# Mutating a minibinder against acylphosphatase

The target is acylphosphatase from Bacteroidota.

Target sequence: MKAVKISVRGKVQGVFFRASAKHQAKSLSLVGWCRNEADGSVLINIEGKEQDVNDFIDWCSLGPELSKVEEVMVELIPVTQGFEDFEIRR

Starting minibinder: MEVTITIYEDKGRRYVVVRVPGRKPIFFENVSREWVERIIEYYRERGYEVNVVYKKKTKEEVLAELSQ

Computed backbone of the complex, before any changes:
Amino acid sequence: MKAVKISVRGKVQGVFFRASAKHQAKSLSLVGWCRNEADGSVLINIEGKEQDVNDFIDWCSLGPELSKVEEVMVELIPVTQGFEDFEIRR
Amino acid sequence: MEVTITIYEDKGRRYVVVRVPGRKPIFFENVSREWVERIIEYYRERGYEVNVVYKKKTKEEVLAELSQ
Repeated sequence: MKAVKISVRGKVQGVFFRASAKHQAKSLSLVGWCRNEADGSVLINIEGKEQDVNDFIDWCSLGPELSKVEEVMVELIPVTQGFEDFEIRR
Repeated sequence: MEVTITIYEDKGRRYVVVRVPGRKPIFFENVSREWVERIIEYYRERGYEVNVVYKKKTKEEVLAELSQ
């Protein structure tokens, strides 16, 4: 099990990034949340099997078709096991 | 296709930058030695030729390079 916090910058808000991230997370059996940040970035907290976490991180470098990802920053965080699903937060 | 994985060390801290052709780099902070090995293997398992490079730079220097 691995948990990460991901900050995605670029043209990533208003382009269905969070909805696409939720779809990706669910298809990979990852749990956690994502949120738009005031600085224009998308912040994502996910946890699950390491291989699936790595797949999600790789996807973040592409993003959905309408996005233009300019930066992906990843930090390891403690596994909480406090999530049962992946949700979009305000 | 070749992926470049640059491992930066500074004052006991480790950062990793993964560069996949045609994509913007992925910056990893707080990376253990074990996680570096698994990142390398992740791309090798997917058929990439992985070029591993070691450098000594601060986080600020690495982020400045990524902003270009």

All structures and binding outcomes here are predicted rather than measured.

## R46K

R46, on the binder's first helix, forms a salt bridge with the target's D55. Introduced into this binder, R46K is a predicted improvement for binding. Lysine keeps the bridge, and binder W35 gains contact with target V74, perhaps because the smaller side chain lets the helix settle differently. This becomes the working design.

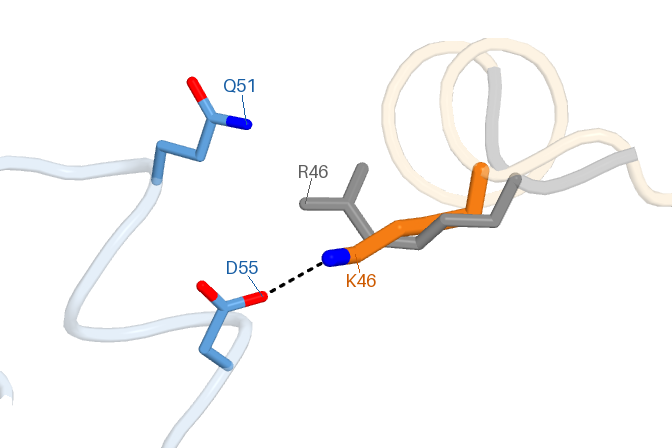
R46K near target Q51 and D55, with the old side chain gray, the new one orange and target residues blue. The close-ups each come from a single predicted structure, whose polar contacts are dashed; a bond that most other predictions lack is treated as absent in the text.

## R23Y

Binder loop residue R23 makes a salt bridge to target D58, hydrogen-bonds to S61 and the D58 backbone, and touches L62. The predicted effect of R23Y is severely detrimental. No reliable binding pose emerges, plausibly because tyrosine cannot replace arginine's charge pairing. R23 stays.

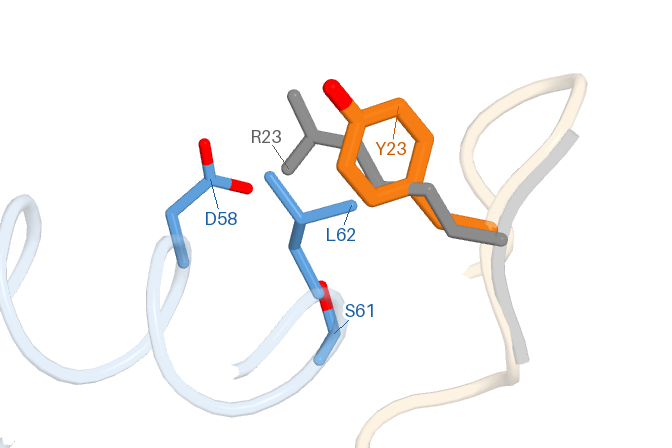
R23Y beside target D58, S61 and L62.

## P25V

In the same binder loop, P25 only grazes target V72. P25V is expected to leave the binder holding less tightly. Valine just brushes target E71 and V72, so contacts explain little; proline's rigidity may help shape the loop. P25 stays.

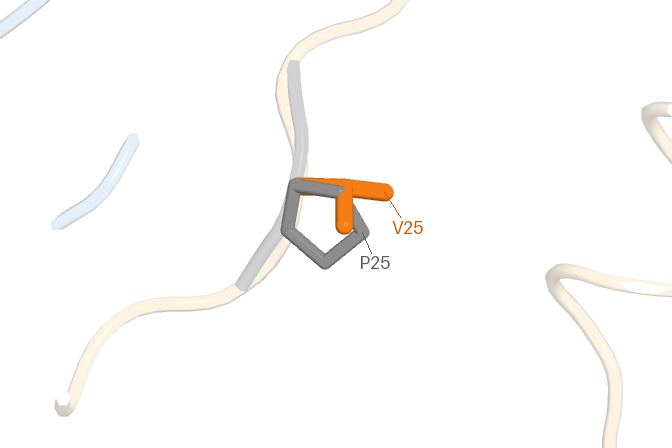
P25V, with no target residue close enough to draw.

## Y43K

Y43, on the binder's first helix, hydrogen-bonds to target D58. Y43K is a major predicted setback and is dropped. Although lysine could in principle pair with aspartate, no convincing complex forms. The aromatic ring may support the binder's own structure.

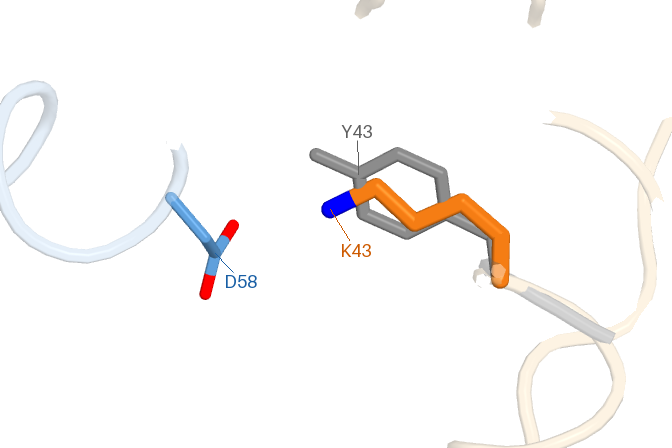
Y43K laid onto the earlier pose, near target D58.

## F28D

F28, on the binder's third strand, rests against target I57 and V74. The computed effect of F28D is strongly unfavorable. The design finds no dependable pose, probably because burying a charge against these hydrophobic residues is costly. The mutation is discarded.

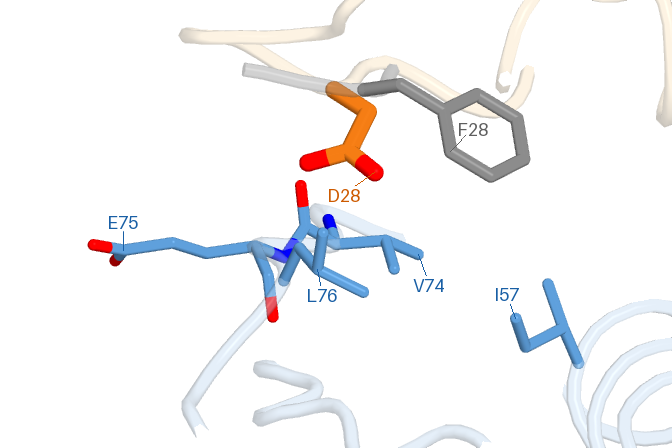
F28D laid onto the earlier pose, near target I57, V74, E75 and L76.

## K24R

Binder loop residue K24 lies against target E70 and forms a salt bridge with it. K24R is predicted to loosen binding. Arginine still touches E70 but makes no bridge, and its broader tip may fit poorly here. The working design is unchanged.

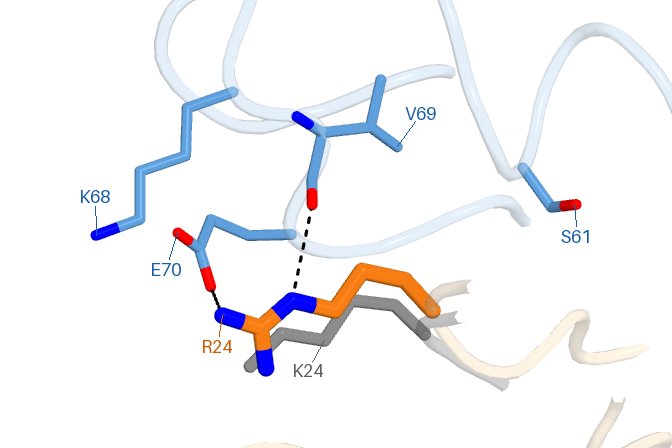
K24R near target S61, K68, V69 and E70.

## K24A

The same lysine, paired with target E70, now becomes alanine. K24A is a large predicted improvement and joins the working design.

Alanine nestles against target S61, V69 and E70, and backbone hydrogen bonds now link binder A24 to target S61 and binder P25 to target V72. A small side chain apparently lets the loop draw closer, outweighing the loss of the salt bridge and of binder R23's contact with target L62.

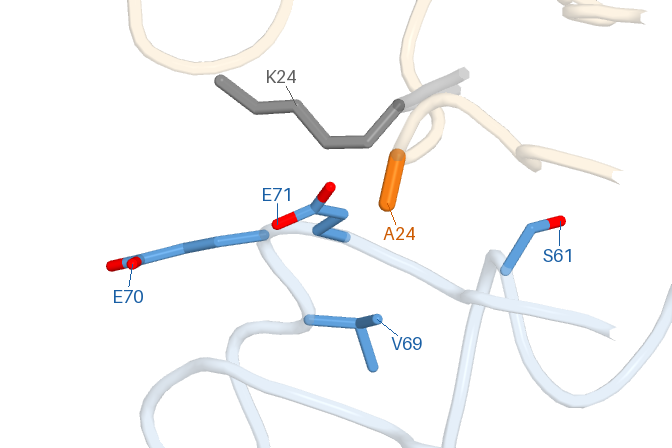
K24A beside target S61, V69, E70 and E71.

## A24H

The binder's new A24 sits against target S61, V69 and E70. The modelled effect of A24H is sharply detrimental. Histidine touches E70 and hydrogen-bonds to the V69 backbone, but the loop loses its backbone bonds to target S61 and V72. The ring probably props the loop away, and alanine stays.

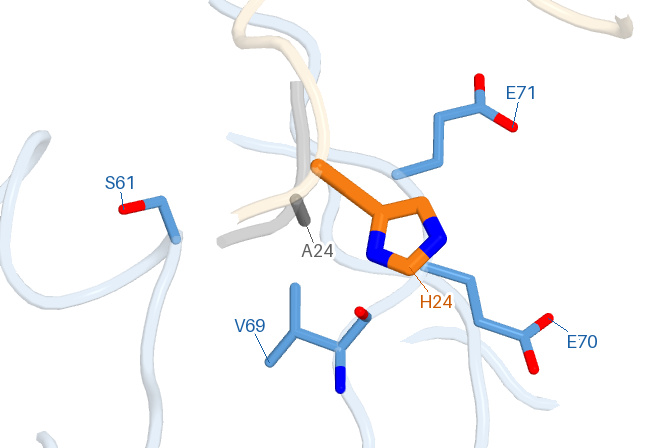
A24H beside target S61, V69, E70 and E71.

## L63I

L63, on the binder's second helix, hardly reaches target E71 and M73. L63I is expected to leave binding about as tight. Isoleucine leans on M73, and binder P25 meets target E71, but these contacts seem to add little. Leucine stays.

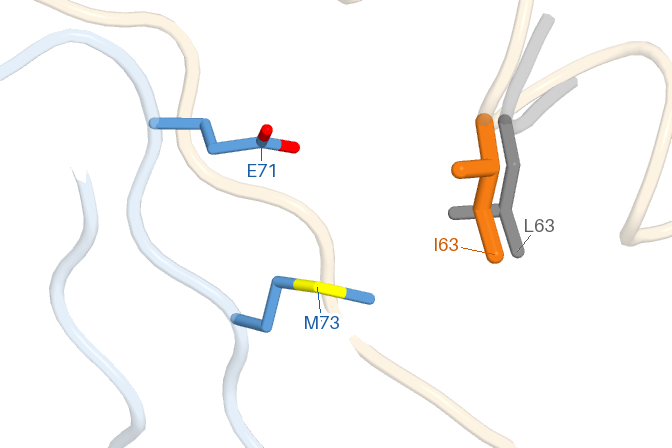
L63I near target E71 and M73.

## A24F

Back in the binder loop, phenylalanine replaces the alanine touching target S61, V69 and E70. A24F is a large predicted setback and is dropped. The new residue contacts only E70, and the loop's backbone bonds to target S61 and V72 vanish. As with histidine, bulk is the likely problem.

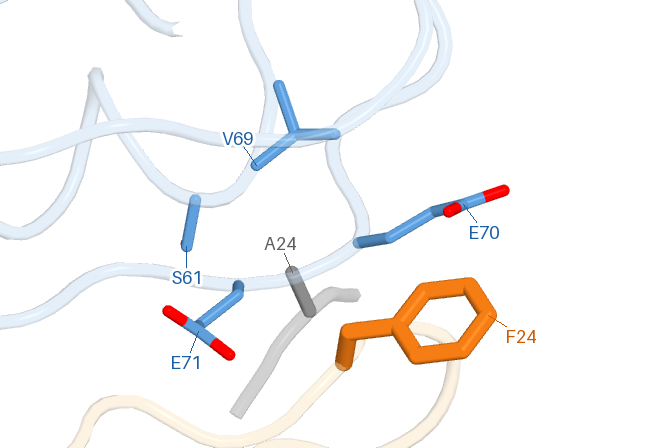
A24F beside target S61, V69, E70 and E71.

## F27E

F27, on the binder's third strand, pairs its backbone with target V72 and V74 and lies against M73. The predicted effect of F27E is very damaging. The pose shifts, E27 makes a backbone hydrogen bond to target Q24, and binder W35 leaves target V4. The ring may be needed to hold the paired strands in place, and it stays.

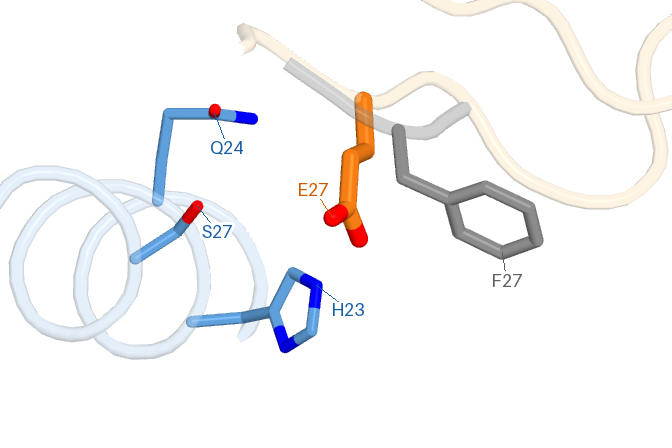
F27E near target H23, Q24 and S27, with the old binder laid onto the new pose.

## F28L

Next along the binder strand, F28 covers target I57 and V74. F28L is predicted to bind about as tightly. Leucine keeps only V74, while binder E29 gains contact with target E75 and a backbone bond to L76, and binder W35 reaches target E50. These changes may cancel out, and the mutation is not kept.

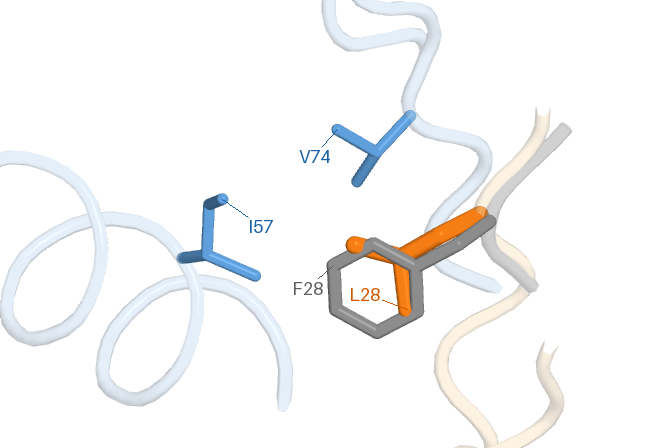
F28L beside target I57 and V74.

## I26V

I26, on the same binder strand, touches target I57, S61 and V72. I26V is a neutral change for predicted binding. Valine retains only V72, and binder Y43 loses its hydrogen bond to target D58, suggesting that the lost contacts are dispensable. Isoleucine stays.

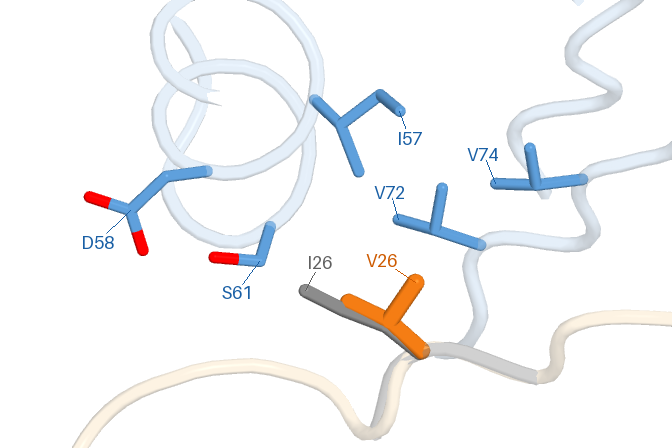
I26V among target I57, D58, S61, V72 and V74.

## Y42L

Y42, on the binder's first helix, lies across target N54, D55 and D58, hydrogen-bonding to D55. The computed effect of Y42L is neutral. Leucine touches only N54, and binder A24 loses its packing against target S61. In possible compensation, binder W35 hydrogen-bonds to target N54 and binder R23 regains target L62. Tyrosine stays.

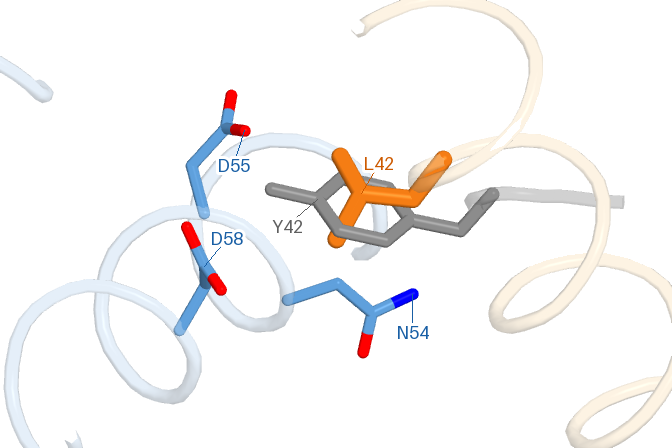
Y42L beside target N54, D55 and D58.

## L66H

L66, on the binder's second helix, rests on target E71. L66H is expected to weaken binding. Histidine keeps that contact and even adds a hydrogen bond to E71, so the contacts do not explain the decline. Leucine, which generally suits helices better, stays.

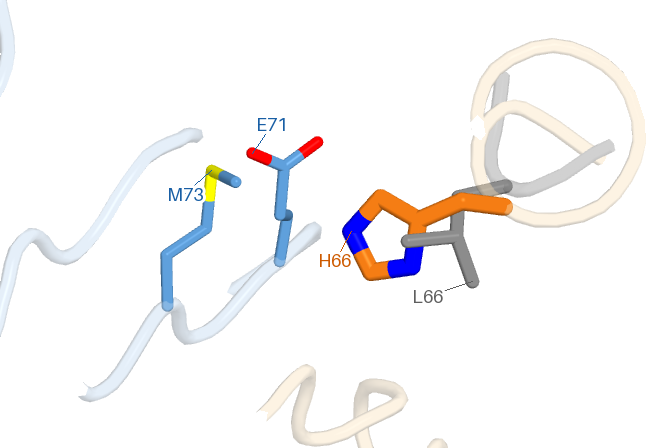
L66H near target E71 and M73.

## F28W

Tryptophan now replaces the binder strand's F28, over target I57 and V74. F28W is a predicted improvement and enters the working design.

The larger ring keeps those partners and reaches target V4 and L76, so fuller coverage of this hydrophobic patch is the likely benefit. Nearby, binder W35 trades target V4 for E50, binder E29 meets target E75, binder Y42 bonds to the target's N54 backbone, and binder I26 leaves target V72.

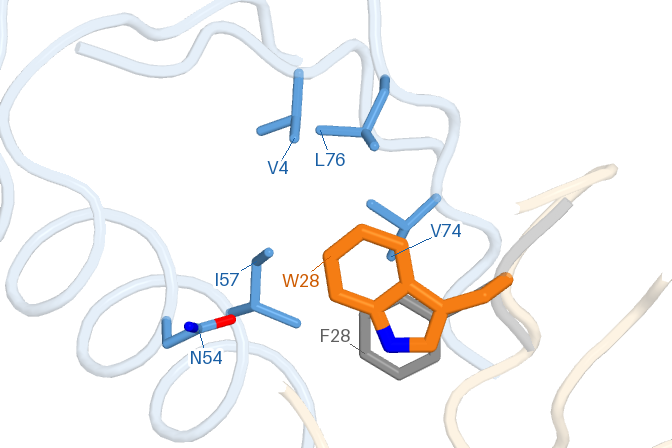
F28W among target V4, N54, I57, V74 and L76.

## L63I with W28 in place

In the working design, L63 on the binder's second helix now touches target M73. The predicted effect of L63I is again neutral. Isoleucine keeps M73, which binder L66 also reaches, while binder Y42 loses a bond to the target's D55 backbone. Either side chain seems adequate, and leucine stays.

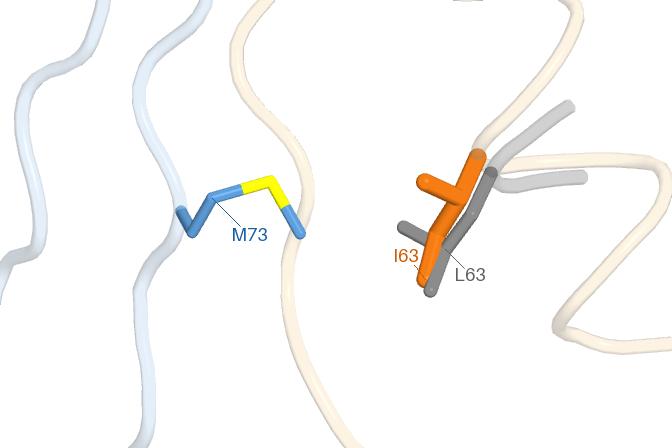
L63I beside target M73.

## A24G

Glycine removes the methyl group from binder A24, the loop residue tucked against target S61, V69 and E70. A24G is predicted to leave binding far weaker. The binder adopts a different pose, with G24 skimming target S27, L28 and D52. Lost packing and a floppier loop may both contribute, and alanine stays.

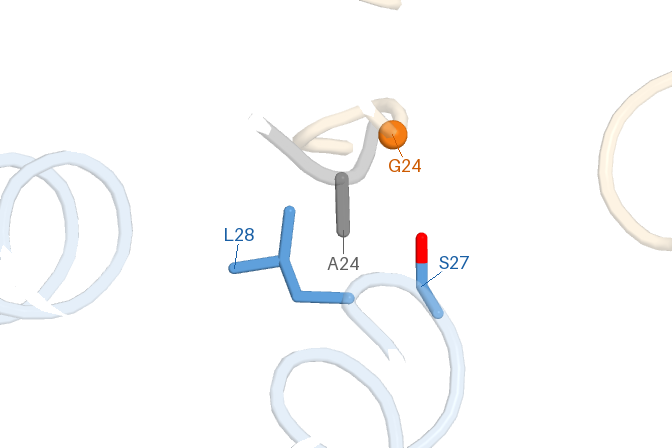
A24G near target S27 and L28, with the old binder laid onto the new pose.

## K24A/F28W/R46K

The best design overall carries K24A/F28W/R46K. It has a confidently modelled interface and is predicted to bind far better than the starting minibinder.

Final sequence: MEVTITIYEDKGRRYVVVRVPGRAPIFWENVSREWVERIIEYYREKGYEVNVVYKKKTKEEVLAELSQ

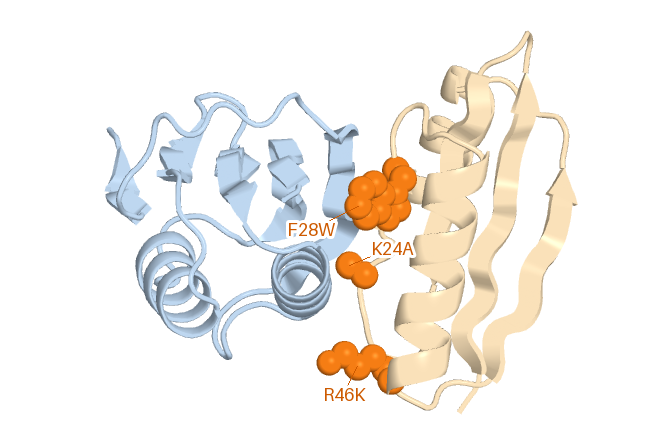
The final complex, with the target pale blue, the binder pale orange and the K24A/F28W/R46K side chains as orange spheres.

## What this target wants

The predictions favor a binder whose loop and third strand pair backbone to backbone with target S61, V72 and V74. Binder position 24 does best with alanine: lysine, arginine, histidine and phenylalanine appear too large, and glycine too small or flexible. Proline is preferred over valine at 25.

Along the binder strand, the predictions favor hydrophobic side chains, with F27 over target M73 and W28 across target V4, I57, V74 and L76. Avoid acidic residues at either position.

The target's acidic helix is met by positive charges, with binder R23, R38 and K46 pairing with target D58, E50 and D55 respectively, although R38 is untested. In the binder, avoid tyrosine at 23, histidine at 66 and lysine at 43, even though Y43's hydrogen bond appears dispensable. Binder positions 26, 42 and 63 look more forgiving, accepting valine, leucine and isoleucine respectively with little predicted change.